Mutants of a minibinder against an HTH cro/C1-type domain-containing protein

The target is an HTH cro/C1-type domain-containing protein: MKNNAIGSNWKDVRAELFSKEEILESDMRVAIMSELIEARNEKGISQKKLEEMSGVSQPVIARMETGKTSPQLDTVLKVLASLGKTLAVVPLEHEQV

The starting binder is: SRRYLLALKEVYLEALEAVEEHGEESGRYKLKYAFELAMNASGGPVEQAFYNVFNILLRLPISEELREALRKIREKLEEAVRREREAQAQ

All structures and binding outcomes here come from computational prediction, not measurement.

Q: Binder Y4, in helix 1, rests against target A5 and I6. What does Y4→Q do?

A: The mutant scores far below the parent sequence, the best design so far, and has no reliable bound model. Glutamine probably cannot replace the ring's hydrophobic contact.

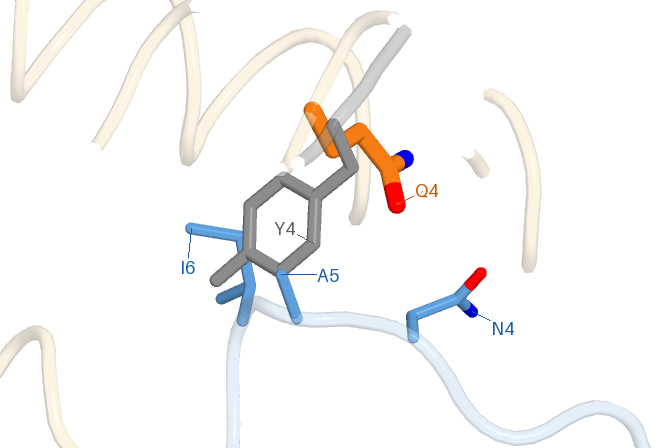
Y4→Q, with the old side chain gray, the new one orange, and target N4, A5 and I6 blue. Each close-up shows one of several predicted models, with close polar atoms joined by dashes; some don't hold up in repeat predictions, and the text doesn't count them.

Q: Binder Y12 touches target W10 and F18, while binder R28 sits in a loop near the like-charged target K68. How does Y12→V/R28→Q fare?

A: It is predicted to bind worse, and its placement is uncertain. Lost aromatic packing may outweigh any relief of repulsion, though neither mutation is tested alone.

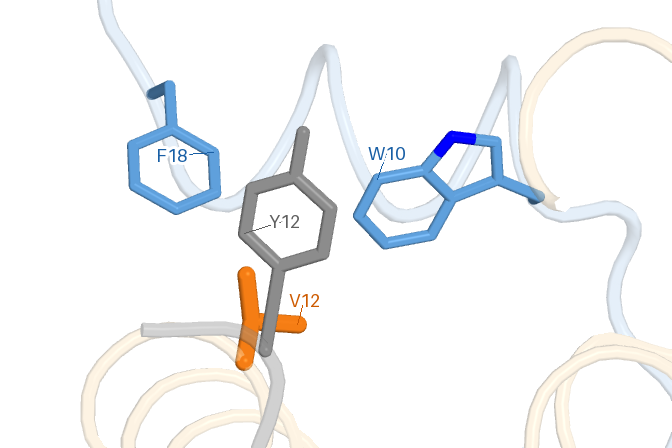
Y12→V beside target W10 and F18.

Q: Binder Y33, in helix 2, lies against target V30 and I37, and binder loop residue S42 grazes target W10. What follows from Y33→A/S42→Y?

A: The mutant scores about level with the parent sequence and is not kept. The alanine meets target M33, perhaps preserving some hydrophobic contact, while the new tyrosine finds no lasting partner.

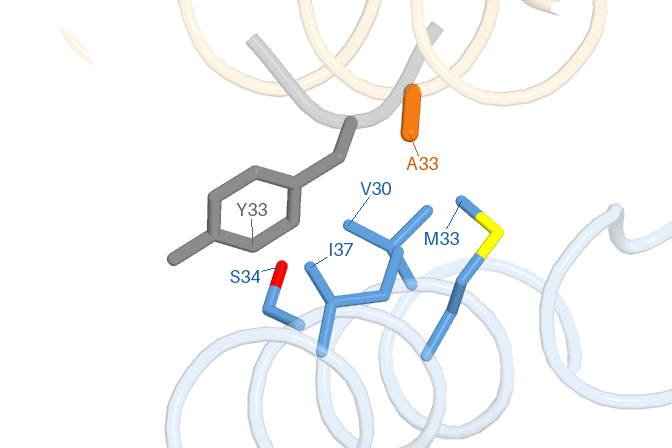
Y33→A with target V30, M33, S34 and I37.

Q: Binder E20, in helix 1, leans on target K68. What about E20→F?

A: Predicted binding hardly changes, so glutamate stays. The ring meets target T66 instead, apparently an even trade.

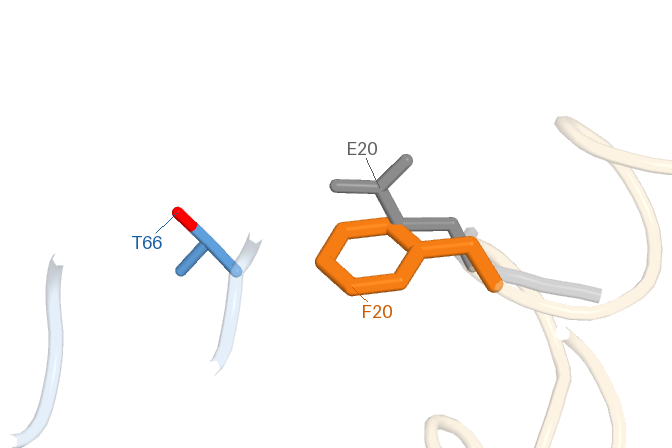
E20→F near target T66, with the old binder overlaid on the new pose.

Q: Binder loop residue K30 contacts target I37, and binder Q88, in helix 4, brushes target N4 and I6. How does K30→S/Q88→E compare?

A: It scores about the same and is set aside. The serine hydrogen-bonds to the backbone of target T66 and the glutamate touches target I6, without evident net benefit.

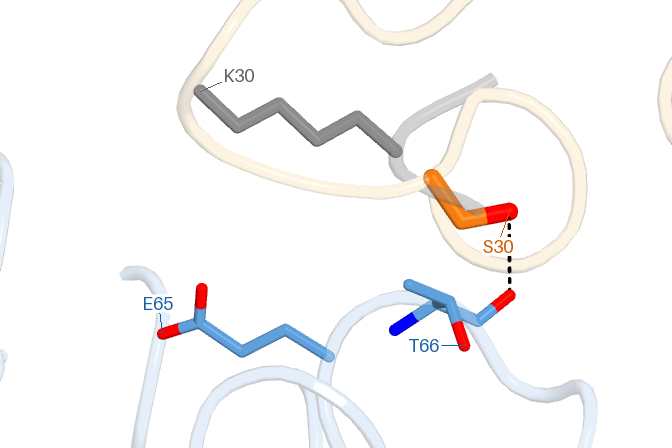
K30→S near target E65 and T66, with the old binder overlaid on the new pose.

Q: Binder E36 touches target V30. Binder V46, in helix 3, nestles against target W10 and V13 and shares a backbone hydrogen bond with target S8. What does E36→Q/V46→P do?

A: The pair is predicted to destabilize the complex, and no dependable arrangement emerges. Proline is the likelier cause, since it lacks a backbone NH and could disrupt the pairing with target S8, but its effect is not isolated.

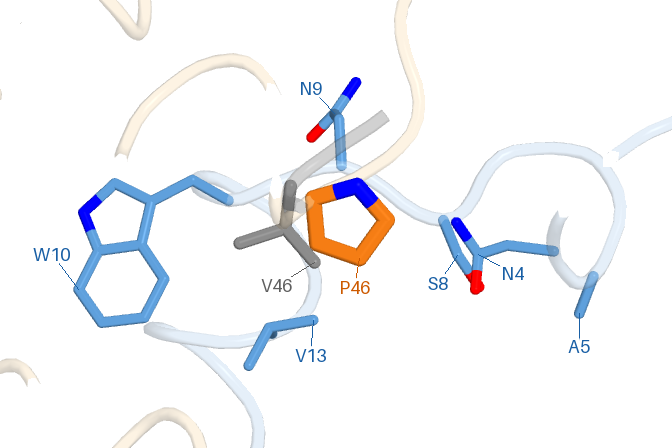
V46→P with target S8, W10, V13 and their neighbours.

Q: Binder E47, in helix 3, only skims target I6 and G7. What happens with E47→A?

A: The result is a near tie, and the parent sequence stands. Alanine still skims target I6, and binder N40 gains a hydrogen bond to target R14. The glutamate side chain seems dispensable.

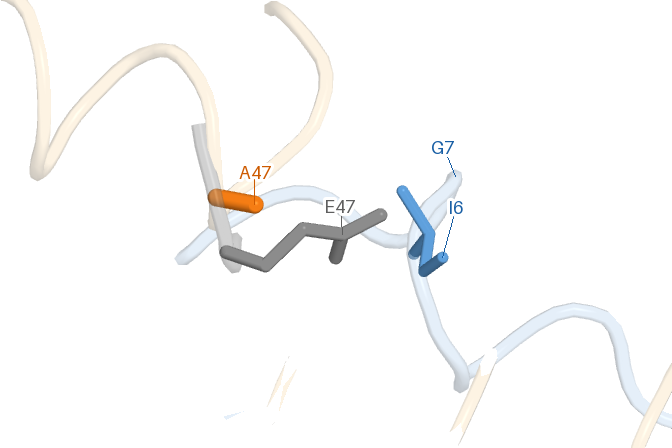
E47→A beside target I6 and G7.

Q: Binder L5, in helix 1, lightly touches target A5, V13, E16 and L17. How does L5→A fare?

A: It is predicted to bind about equally well and is not adopted. Alanine grazes target N4 and L17, and such marginal contacts probably contribute little either way.

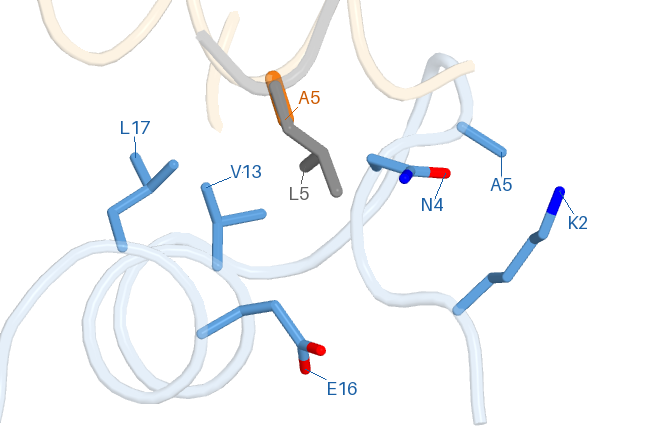
L5→A with nearby target residues, including N4, V13 and L17.

Q: Binder L37, in helix 2, has no consistent target partner. What comes of L37→R?

A: The mutation is predicted to stabilize the complex and joins the parent sequence. Arginine lies against target V30, hydrogen-bonds to target S34 and forms a salt bridge with target E38. A polar side chain plausibly suits this partly polar stretch of target helix better than leucine.

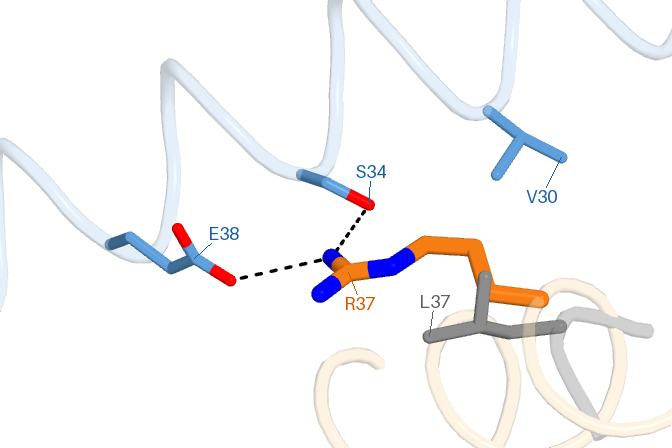
L37→R with target V30, S34 and E38.

Q: Binder E17, in helix 1, makes glancing contact with target K68, as binder E47 does with target I6 and G7. What does E17→Q/E47→R do?

A: This mutant scores far below the parent sequence and cannot be placed with confidence. Since alanine is tolerated at binder position 47, arginine's bulk or charge may be responsible, but losing the acid near target K68 could also matter.

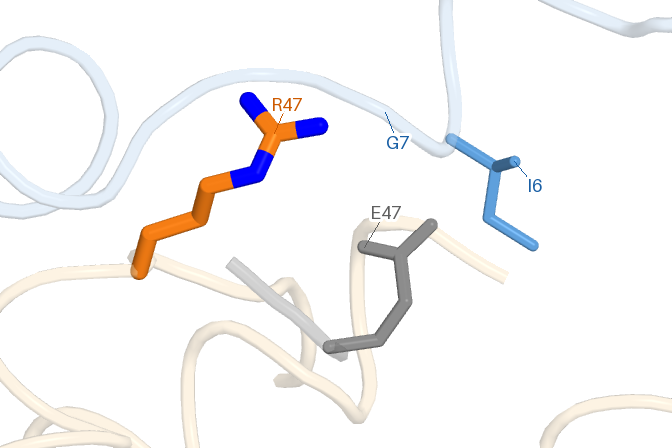
E47→R near target I6 and G7, with the mutant overlaid on the earlier pose.

Q: Binder N40, in helix 2, hydrogen-bonds to target W10. How does N40→S compare?

A: Predicted binding holds steady, and asparagine is retained. The shorter serine scarcely reaches target W10, R14 and D27, suggesting that the hydrogen bond is not essential.

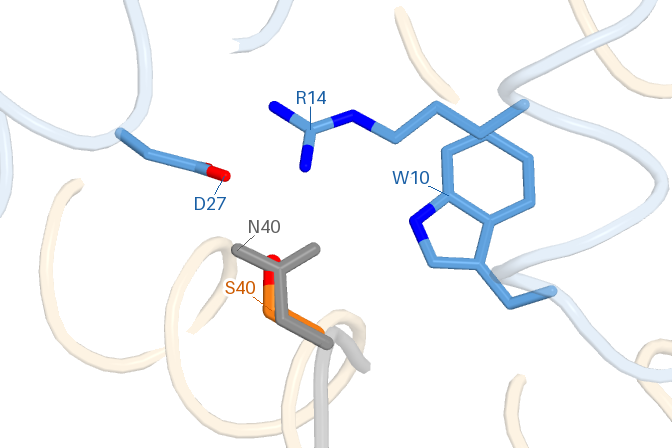
N40→S with target W10, R14 and D27.

Q: Binder R37 engages target V30, S34 and E38. What happens with R37→N?

A: The mutant scores on a par with the parent sequence, so arginine remains. Asparagine loses the salt bridge and only brushes target V30 and S34. The earlier gain may therefore owe more to replacing leucine with a polar residue than to charge pairing.

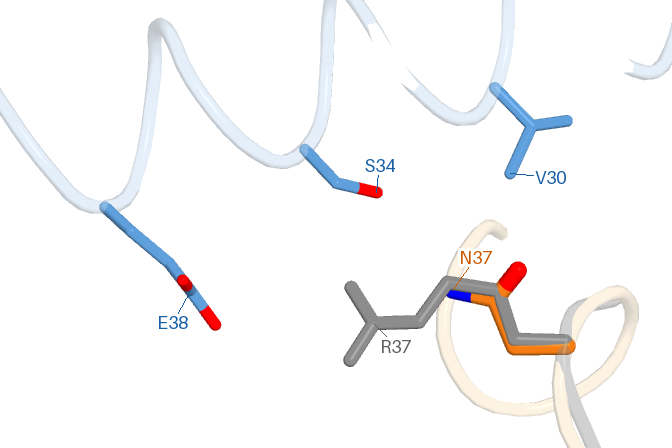
R37→N with target V30, S34 and E38.

Q: Binder F50, in helix 3, makes only slight contact with target W10. What is the effect of F50→R?

A: The mutant is predicted to bind far worse, with no trustworthy bound structure. So slight a contact does not explain this; the phenylalanine may support the binder's own core, where a charge would be costly.

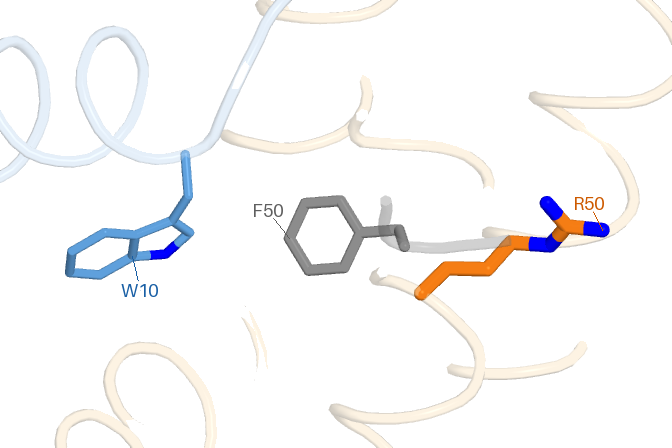
F50→R beside target W10.

Q: In the current parent sequence, binder E20 both touches target K68 and forms a salt bridge with it. What does E20→A do?

A: It scores above the parent sequence and is carried forward. Alanine has no regular target contact, but binder S1 gains a backbone hydrogen bond with target N4, and binder L5 settles against target N4 and L17, while some other contacts lapse. Since phenylalanine here brings no gain, a small side chain may be what lets the binder seat itself differently.

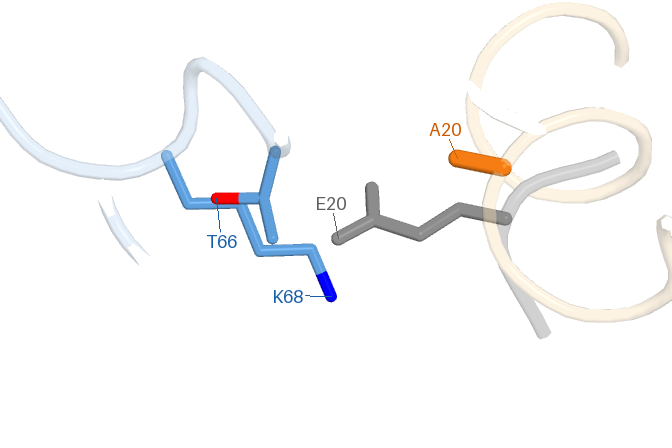
E20→A near target T66 and K68.

Q: Binder Y33 now covers target V30, M33 and I37. How does Y33→K fare?

A: It is predicted to destabilize the complex severely, leaving the binder's position unresolved. Alanine is tolerated here in an earlier double mutant, so a charge on this hydrophobic patch is a likelier problem than loss of the ring alone.

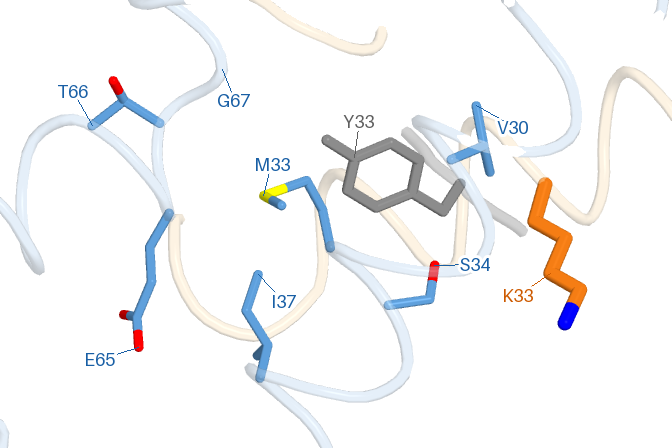
Y33→K with target V30, M33, I37 and surrounding residues.

Q: Binder K30 rests on target I37, and binder E36 on target V30. What follows from K30→G/E36→Q?

A: The mutant is predicted to bind far better and becomes the parent sequence. Glycine makes a backbone-to-backbone hydrogen bond with target E65, while glutamine keeps the contact with target V30 and hydrogen-bonds to target S26. New hydrogen bonds also link binder K32 to the backbone of target G67, and binder N40 to target D27. Glycine may let the loop approach more closely, and glutamine may remove an unhelpful charge. Neither earns sole credit, since neither is tested alone and E36→Q also appears in a lower-scoring pair.

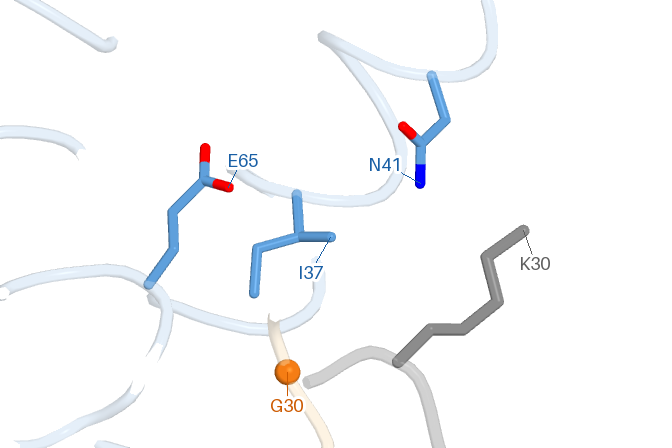
K30→G with target I37, N41 and E65.

The best design overall carries E20→A/K30→G/E36→Q/L37→R and scores far above the start. Its sequence is: SRRYLLALKEVYLEALEAVAEHGEESGRYGLKYAFQRAMNASGGPVEQAFYNVFNILLRLPISEELREALRKIREKLEEAVRREREAQAQ

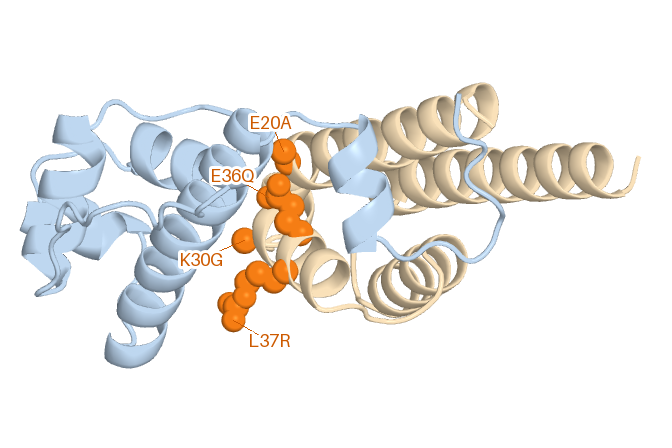
The final complex, with the target pale blue, the binder pale orange and side chains that differ from the start as orange spheres.

The predictions favor a binder that covers two hydrophobic areas of this target. At the first, aromatic binder residues Y4 and Y12 meet target I6, W10 and F18, while binder V46 adds nonpolar contact and a backbone bond to target S8. At the second, binder Y33 covers target V30, M33 and I37. Around these, the favored binder has a small residue at 20, a polar one at 37, glycine at 30 together with glutamine at 36, and phenylalanine retained at 50.

The predictions argue against glutamine at binder position 4 and positive charges at 33 or 50. On the less certain evidence of double mutants, they also disfavor valine at 12, proline at 46 and arginine at 47. An extra hydrogen bond or salt bridge does not by itself ensure better predicted binding.